# Substitutions in a minibinder against a GntR family repressor

The target is the GntR family transcriptional repressor for the pyruvate dehydrogenase complex from Longimicrobium, or possibly one domain of it.

Target sequence: MEDRPGRVQRQSLSDELAQRVRRLIQQRDLQPGDRLPSILRLARDFGVAPPTVREALRKLEMLGVVDIRHGLGVFVGSDSDPLLVRNPFEGAPGARMLLDLVDARISIEPTCVALAAENATPAQLAALGALLDRAEEALPAAEAALNEANLGFHREIARASGNLVLHQLLDALGTAMRQEQRIVNHTRPLRERFHAEHLAILRALEQRDPAQAVERMRTHLEGVRQALLTAGSPDINPT

Starting 70-residue minibinder: GPLSLAELMALYEEYEEEFMAALEEYDELAEDPDGDPEEVREIARIMFALGDVMEALEEEMEELMEEERQ

In silico complex, binder last:
Amino acid sequence: MEDRPGRVQRQSLSDELAQRVRRLIQQRDLQPGDRLPSILRLARDFGVAPPTVREALRKLEMLGVVDIRHGLGVFVGSDSDPLLVRNPFEGAPGARMLLDLVDARISIEPTCVALAAENATPAQLAALGALLDRAEEALPAAEAALNEANLGFHREIARASGNLVLHQLLDALGTAMRQEQRIVNHTRPLRERFHAEHLAILRALEQRDPAQAVERMRTHLEGVRQALLTAGSPDINPT
Amino acid sequence: GPLSLAELMALYEEYEEEFMAALEEYDELAEDPDGDPEEVREIARIMFALGDVMEALEEEMEELMEEERQ
């Protein structure tokens, strides 16, 4: 099947924008986690319409180059540097890869939370509390804000562990974790249950109880795993 | 009356400047071993509120741009 003359522009525009964003990151020496210019600023600078920029940024997020944080903006992603570990979740992960993600989280996050129980400063515990306050505010209706606050909670625990490598690993999983969050928080009983579990984890951190924090994190992540398995079987969802 | 696209963009940039200042303060306080927990909570609340305003402005600008393309 041959392309018509002129069709290269549609495909190459997304690729061109991706390259220009990578060059911007390099030229300004932006690091993973740094904020990129707004979509409107990028649209103006690149001479394209804002919806075109959004589409390009979604493609870059699938590649791990940027991290779109609902309500906070667009940030440099963990895979923006070619020397970083490549994100195995490029594209939309299927159900099997989301289960593999949770299994990886079960291997990593209990260690993060054990270390955070010992190492988190009072300021870091307050930051975790602020994320759960944001999540609680979003429980009734705001799925995207809830999912971003929940992701931030797990990421900030990894930061509070004091282990830079564990923090970077959790950051690398962020895009796939967003998709996981959307699935498991779809029903209100599930998102309320998981929020209560997050509050229980924070309480264990505040009490400086690593064993309880580990137990609560493992139980929480196994619940996430079960929710993903249930979502793969639509006939068990009520009407 | 309703704000023009240029006015919305200018307002967005003003909020973006305030948001970036709040985010920087939040990061500094959260990473400071002696950081005041109450200040972290307050700046986080402010940062999230600013982000919500920016998102609402983005949605309004996108709607206006779609109308102009029609």
């Amino acid at each position: 099947m041959e392309d018509r003359p002129g069709r290269v522009q549609r495909q190459s525009l997304s690729d061109e924008l991706a390259q220009r964003v990578r060059r911007l990151i390099q030229q300004r020496d932006l690091q993973p986690g740094d904020r990129l210019p707004s979509i409107l600023r990028l649209a103006r600078d690149f001479g394209v319409a804002p919806p075109t920029v959004r589409e390009a940024l979604r493609k870059l997020e699938m590649l791990g180059v940027v991290d779109i944080r609902h309500g906070l903006g667009v940030f440099v992603g963990s895979d923006s540097d070619p020397l970083l570990v490549r994100n195995p979740f490029e594209g939309a992960p299927g159900a099997r890869m989301l289960l593999d993600l949770v299994d990886a989280r079960i291997s990593i996050e209990p260690t993060c939370v054990a270390l955070a129980a010992e190492n988190a400063t009072p300021a870091q515990l307050a930051a975790l509390g602020a994320l759960l306050d944001r999540a609680e505010e979003a429980l009734p209706a705001a799925e995207a804000a809830l999912n971003e606050a929940n992701l931030g909670f797990h990421r900030e625990i990894a930061r509070a562990s004091g282990n830079l490598v564990l923090h970077q690993l959790l950051d690398a999983l962020g895009t796939a974790m967003r998709q996981e969050q959307r699935i498991v928080n779809h029903t209100r009983p599930l998102r309320e249950r998981f929020h209560a579990e997050h509050l229980a984890i924070l309480r264990a951190l505040e009490q400086r109880d690593p064993a309880q924090a580990v137990e609560r994190m493992r139980t929480h992540l196994e619940g996430v795993r079960q929710a993903l398995l249930t979502a793969g079987s639509p006939d068990i969802n009520p009407t | 009356g309703p704000l023009s696209l240029a006015e919305l963009m200018a307002l967005y940039e003003e909020y973006e400047e305030e948001f970036m200042a709040a985010l920087e303060e939040y990061d500094e306080l959260a990473e400071d071993p002696d950081g005041d927990p109450e200040e972290v909570r307050e700046i986080a609340r402010i940062m999230f509120a600013l982000g919500d305003v920016m998102e609402a402005l983005e949605e309004e600008m996108e709607e206006l741009m779609e109308e102009e393309r029609q």

All structures and binding outcomes described here are computational predictions rather than measurements.

## Arg41→Pro

If Arg41→Pro were made in the binder, binding would probably be compromised relative to the parent sequence, meaning the best design so far. Arg41, in the second helix, lies against target Gly129 and forms a salt bridge with target Asp133. Proline removes the charge and may distort the helix, and the variant has no reliable binding pose.

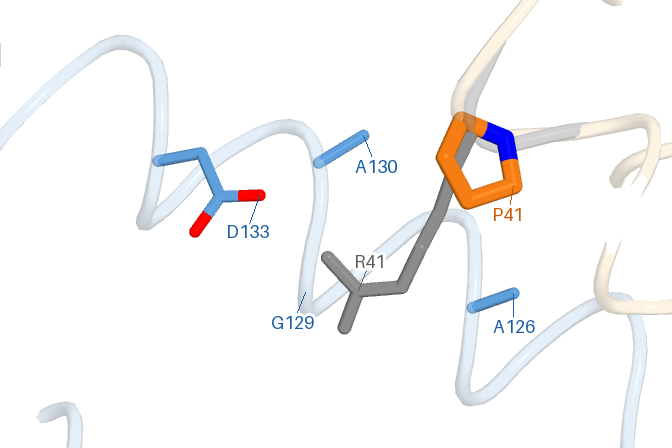
Arg41→Pro overlaid on the parent pose near target Gly129 and Asp133, with the old side chain gray, the new one orange and target residues blue. Only one of the repeated predictions is pictured each time, with dashes for its possible hydrogen bonds; a bond that most other predictions lack is treated as absent in the text.

## Tyr26→Lys

Seemingly, the Tyr26→Lys variant has a lower predicted affinity than the parent sequence. Tyr26, in the binder's first helix, rests on target Ala127. A flexible, charged lysine is presumably a poorer cover for this small nonpolar residue than an aromatic ring, although the variant cannot be placed with confidence.

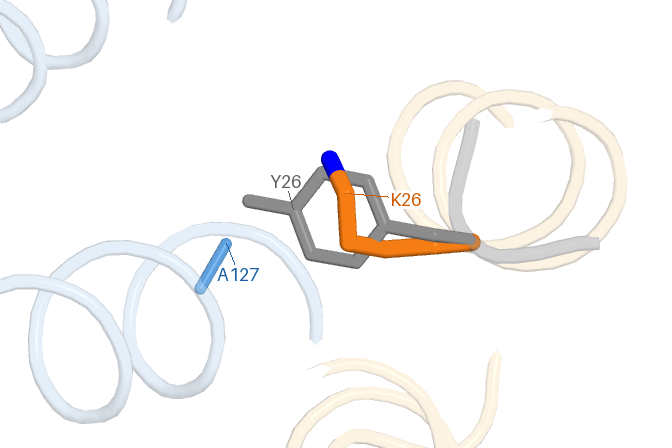
Tyr26→Lys overlaid on the parent pose beside target Ala127.

## Phe48→Val

Relative to the parent sequence, Phe48→Val is predicted to disfavor complex formation. From the binder's second helix, Phe48 contacts target Leu131 and Arg134. The variant's pose is uncertain, but the short, branched valine probably cannot span the same surface.

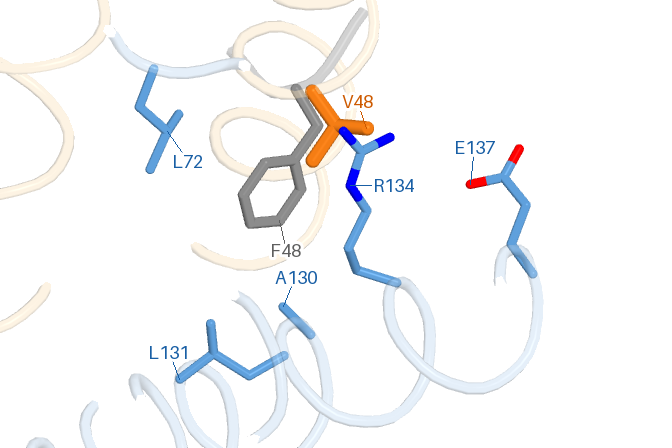
Phe48→Val overlaid on the parent pose near target Leu72, Leu131 and Arg134.

## Glu13→Met/Met54→Pro

With Glu13→Met/Met54→Pro, predicted binding is compromised. Binder Glu13 pairs with target Arg44, whereas binder Met54 only grazes target Arg35. The variant loses an acidic group and gains a proline inside the second helix, and either could account for its failure to settle into a dependable pose.

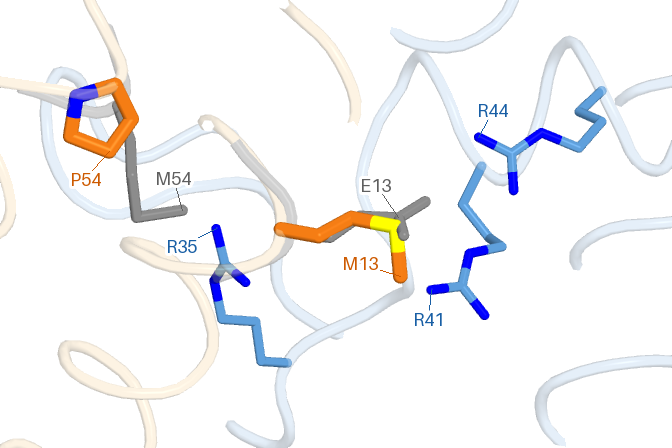
Glu13→Met/Met54→Pro overlaid on the parent pose near target Arg35, Arg41 and Arg44.

## Arg41→Ala

The Arg41→Ala variant appears to have a lower computed affinity than the parent sequence, and its placement is unresolved. Alanine suits a helix but cannot reproduce the salt bridge to target Asp133. Loss of the arginine side chain may therefore be costly even without the backbone strain of proline.

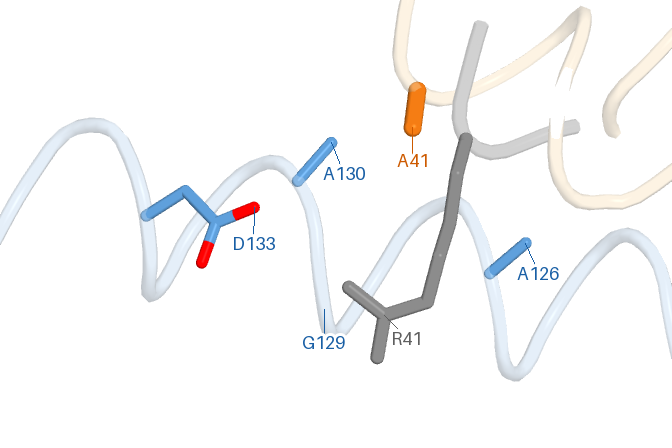
Arg41→Ala near target Ala126, Gly129 and Asp133.

## Leu23→Met

Relative to the parent sequence, Leu23→Met seems to favor complex formation in the model. Leu23, in the binder's first helix, has no consistent target contact, while the longer, unbranched methionine reaches target Arg35. The pose also shifts, and binder Tyr12 gains contact with target Leu40, so the benefit may come partly from a reseating of the binder. This variant becomes the parent sequence.

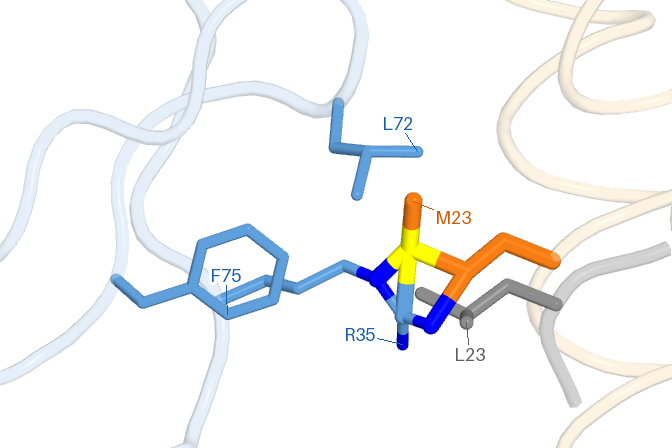
Leu23→Met near target Arg35, Leu72 and Phe75.

## Arg41→Ala

If Arg41→Ala were made in the new parent sequence, binding would probably be severely compromised. Binder Arg41 now lies along target Ala126 as well as Gly129, and still pairs with Asp133. Truncation again leaves no trustworthy pose, suggesting that the shifted interface also depends on this long, basic side chain.

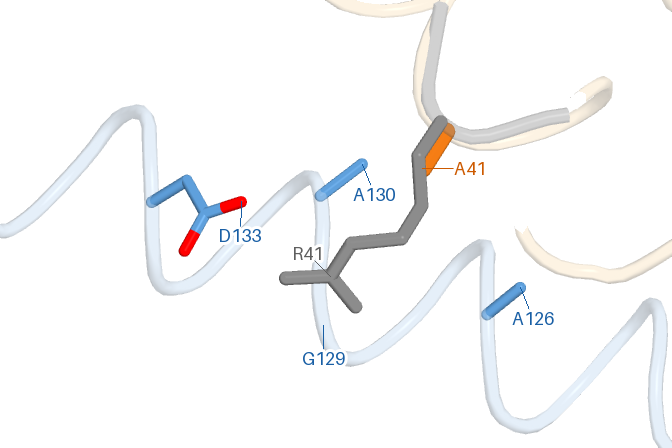
Arg41→Ala overlaid on the parent pose near target Ala126, Gly129 and Asp133.

## Tyr12→Ala/Arg41→Ile

The predicted affinity of the Tyr12→Ala/Arg41→Ile variant is far below that of the parent sequence. Alanine removes the binder ring that covers target Leu40, and isoleucine offers bulk but no charge for target Asp133. No convincing pose emerges. Since replacing binder Arg41 alone is already damaging, the contribution of Tyr12 remains unknown.

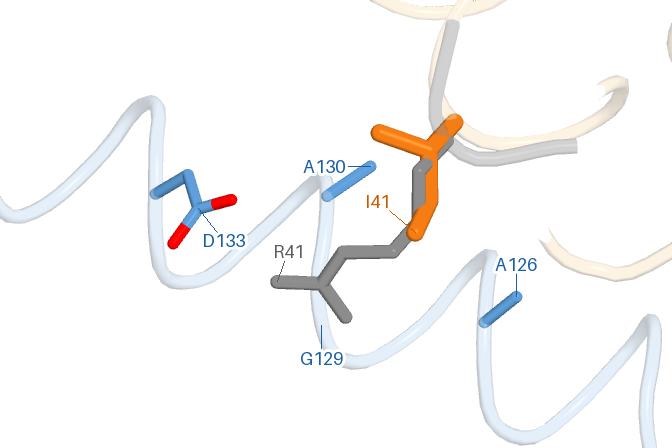
Arg41→Ile near target Ala126, Gly129 and Asp133.

## Glu58→His

Glu58→His is predicted to disfavor complex formation strongly. Glu58, in the binder's second helix, forms a salt bridge with target Arg54. Histidine lacks the negative charge and substitutes a rigid ring for a flexible chain. With the variant's position in doubt, the effects of charge and shape cannot be distinguished.

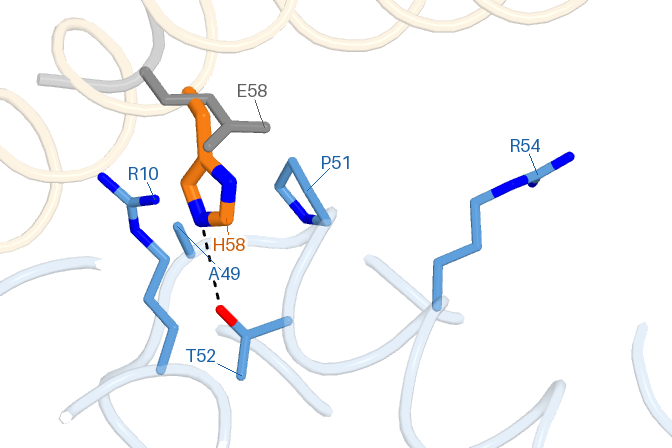
Glu58→His near target Ala49, Pro51 and Arg54.

## Glu13→Asp/Phe48→Trp

If Glu13→Asp/Phe48→Trp were introduced, binding would probably be weakened. The shorter Asp13 pairs with target Arg41 instead of Arg44. Trp48 keeps the phenylalanine's contacts with target Leu72 and Arg134 and adds Ala130 and Leu131. Elsewhere, binder Arg41 leaves target Ala126 and binder Met65 leaves target Ala49. Broader local packing may thus come at the expense of the overall fit, though neither substitution can be singled out.

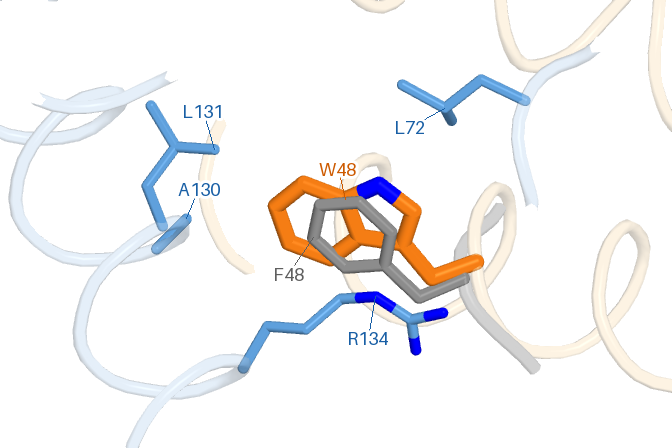
Phe48→Trp near target Leu72, Ala130, Leu131 and Arg134.

## Val40→Ile

Seemingly, the Val40→Ile variant has a much lower modelled affinity than the parent sequence. Val40, in the binder's second helix, sits against Ala123, Ala126 and Ala127 of a target helix. Isoleucine adds just one carbon, yet no well-defined pose results, which suggests a close fit with little spare room.

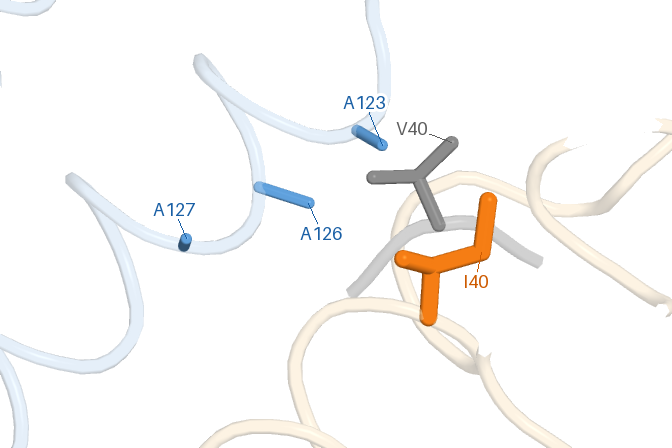
Val40→Ile beside target Ala123, Ala126 and Ala127.

## Phe19→His/Glu58→Gln

Relative to the parent sequence, Phe19→His/Glu58→Gln is predicted to favor complex formation. His19, in the binder's first helix, retains the phenylalanine's packing against target Leu72 and adds a hydrogen bond to the backbone of Gly71 in the same loop region. Gln58 gives up the salt bridge but stays against target Arg54. Binder Glu55 also gains packing and a backbone hydrogen bond at target Gly71, while binder Glu13 loses its packing against target Arg44.

The new polar contacts plausibly help, but the credit belongs to the pair, which is carried forward. A negative charge at binder position 58 appears dispensable here, so the earlier histidine there may have suffered from its shape.

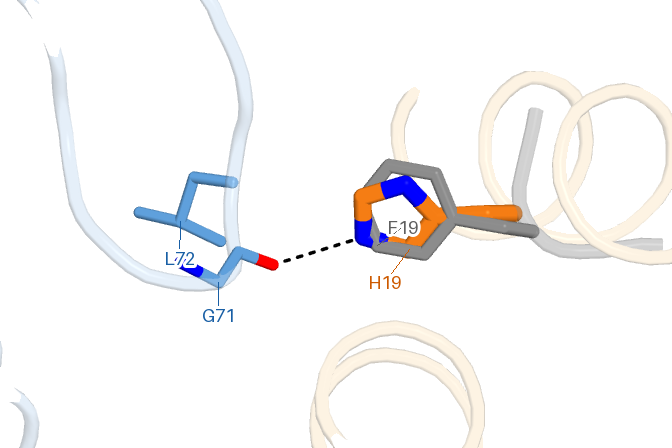
Phe19→His beside target Gly71 and Leu72.

## Ala30→Ile

If Ala30→Ile were made, binding would probably be improved. Ala30, in the binder's first helix, only brushes target Thr121, Ala123, Gln124 and Ala127. Isoleucine packs against target Arg159, likely filling space that alanine leaves open, since an arginine's aliphatic stem can accept a nonpolar partner. The substitution joins the parent sequence.

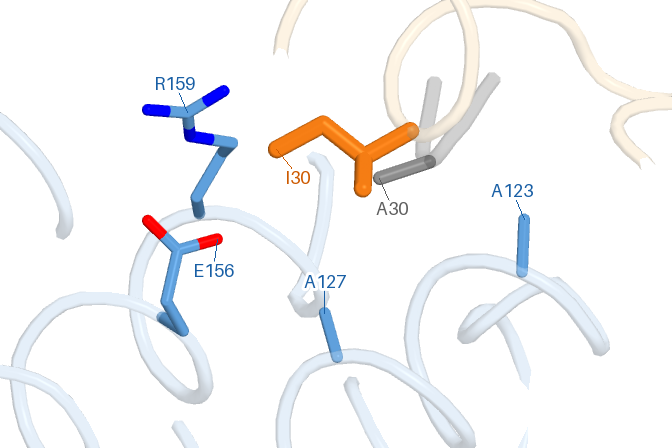
Ala30→Ile near target Ala123, Ala127, Glu156 and Arg159.

## Tyr26→Phe

The Tyr26→Phe variant has about the same predicted affinity as the parent sequence and is not retained. Phenylalanine still covers target Ala127, while binder Tyr12 replaces binder Glu16 in packing against target Ser38. Taken with the lysine result, this suggests that the ring matters at position 26 and the hydroxyl does not.

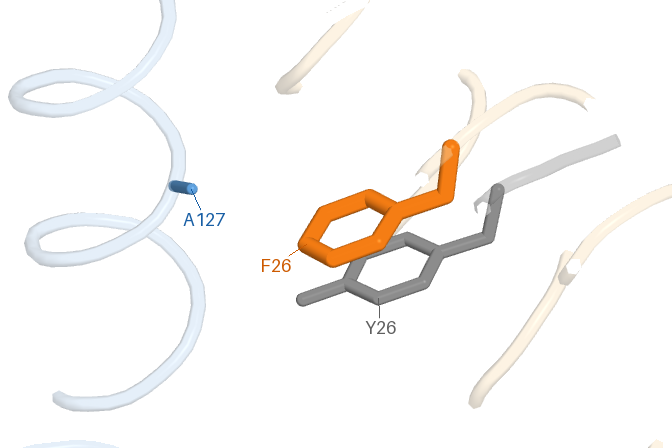
Tyr26→Phe beside target Ala127.

## Glu24→Asn

In the model, Glu24→Asn seems to leave complex formation essentially unaffected. Glu24, in the binder's first helix, has no persistent partner on the target. Asparagine forms a hydrogen bond to target Arg35, but binder Glu16 loses its packing on target Ser38. The changes may offset each other, and the parent sequence stands.

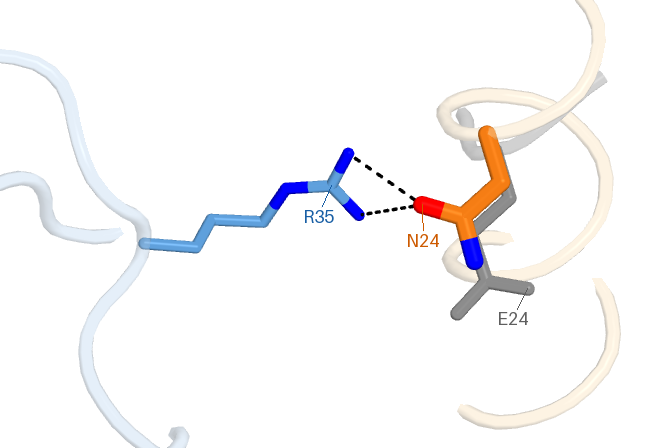
Glu24→Asn beside target Arg35.

## Asp52→Glu

If Asp52→Glu were made, predicted binding would be largely unchanged. In the binder's second helix, glutamate preserves the salt bridge to target Arg134, packs against that residue and adds a hydrogen bond to target His70. Binder Phe48 also gains contact with target Ala130. These additions bring no evident advantage, so aspartate is kept.

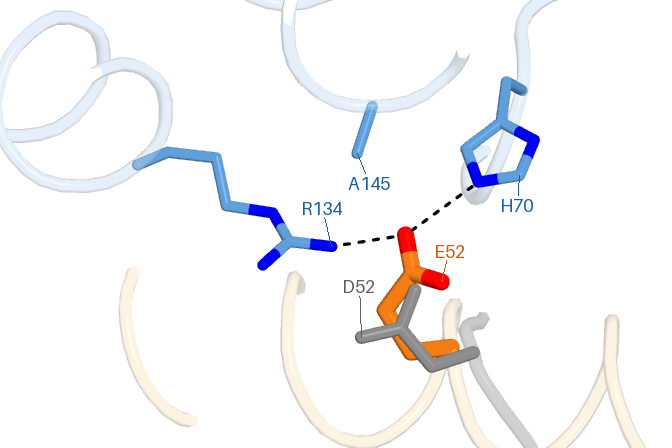
Asp52→Glu near target His70 and Arg134.

## Gly51→Asn

Compared with the parent sequence, the Gly51→Asn variant has a far lower computed affinity. Gly51, in the binder's second helix, makes only glancing contact with target Gly71. Asparagine finds no stable partner, and binder Glu55 loses contact with target His70. A side chain here may crowd the target loop, but the contacts alone do not explain so large an effect.

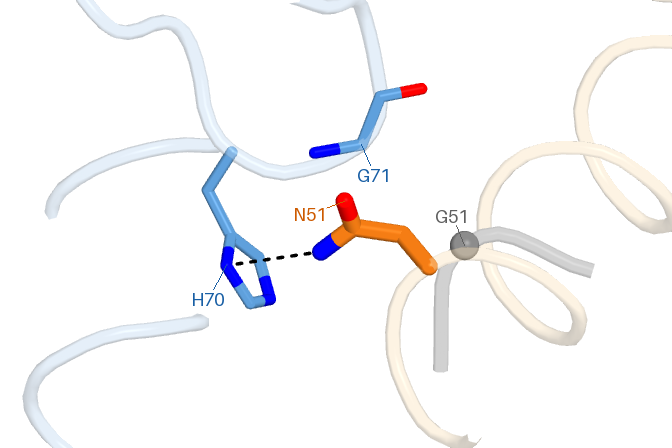
Gly51→Asn near target His70 and Gly71.

## Glu13→Lys

Relative to the parent sequence, Glu13→Lys is expected to disfavor complex formation. The salt bridge from the binder's first helix to target Arg44 disappears, and lysine scarcely reaches that residue. Like charges probably repel here, consistent with the poorer predictions for both double variants that lack Glu13.

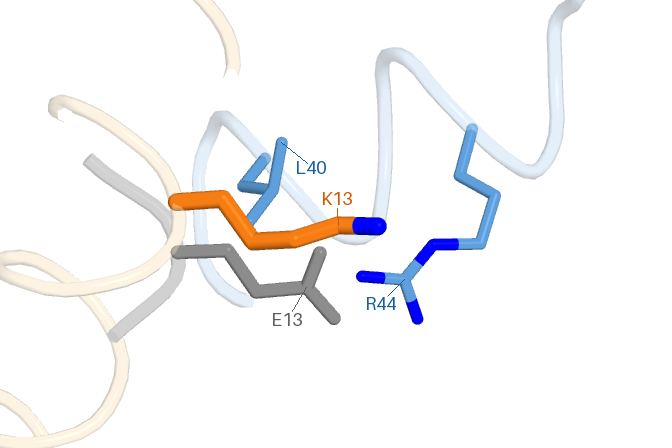
Glu13→Lys near target Leu40 and Arg44.

## The resulting design

The best design carries Phe19→His/Leu23→Met/Ala30→Ile/Glu58→Gln. Its predicted binding is far better than that of the starting design, and its interface is modelled with confidence.

Final sequence: GPLSLAELMALYEEYEEEHMAAMEEYDELIEDPDGDPEEVREIARIMFALGDVMEALQEEMEELMEEERQ

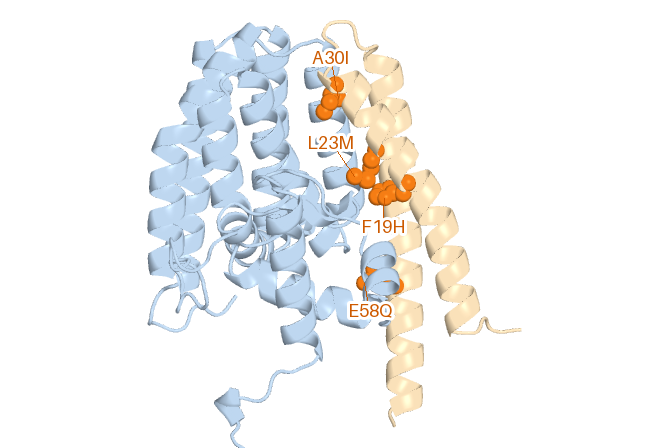
The whole final complex, with the target pale blue, the binder pale orange and side chains that differ from the start shown as orange spheres.

## What the target favors in a binder

The predictions favor a binder whose two helices fit the target's alanine-rich helical face closely. This calls for a compact valine at binder position 40 against target Ala123, Ala126 and Ala127, and an aromatic ring, tyrosine or phenylalanine, at 26. Arginine is preferred over every replacement tried at binder position 41, although in the final model it keeps only its packing on target Ala126.

The target's arginines take both nonpolar and acidic partners. Favored nonpolar binder residues are Met23 against target Arg35, Leu72 and Phe75, Ile30 against Arg159, and Phe48 against Arg134. Glutamate is preferred at binder position 13, opposite target Arg44, while either acid serves at 52, opposite Arg134. Binder Glu31 and Glu62 also pair with target Arg159 and Arg54, respectively, but are untested. Histidine at binder position 19, bonded to the backbone of target Gly71, is favored in combination with glutamine at 58, and glycine is preferred to asparagine at 51.

The predictions argue against helical prolines, lysine at binder positions 13 or 26, histidine at 58, added bulk at 40 or 51, and a small side chain at 48. Extra contacts do not by themselves ensure better predicted binding.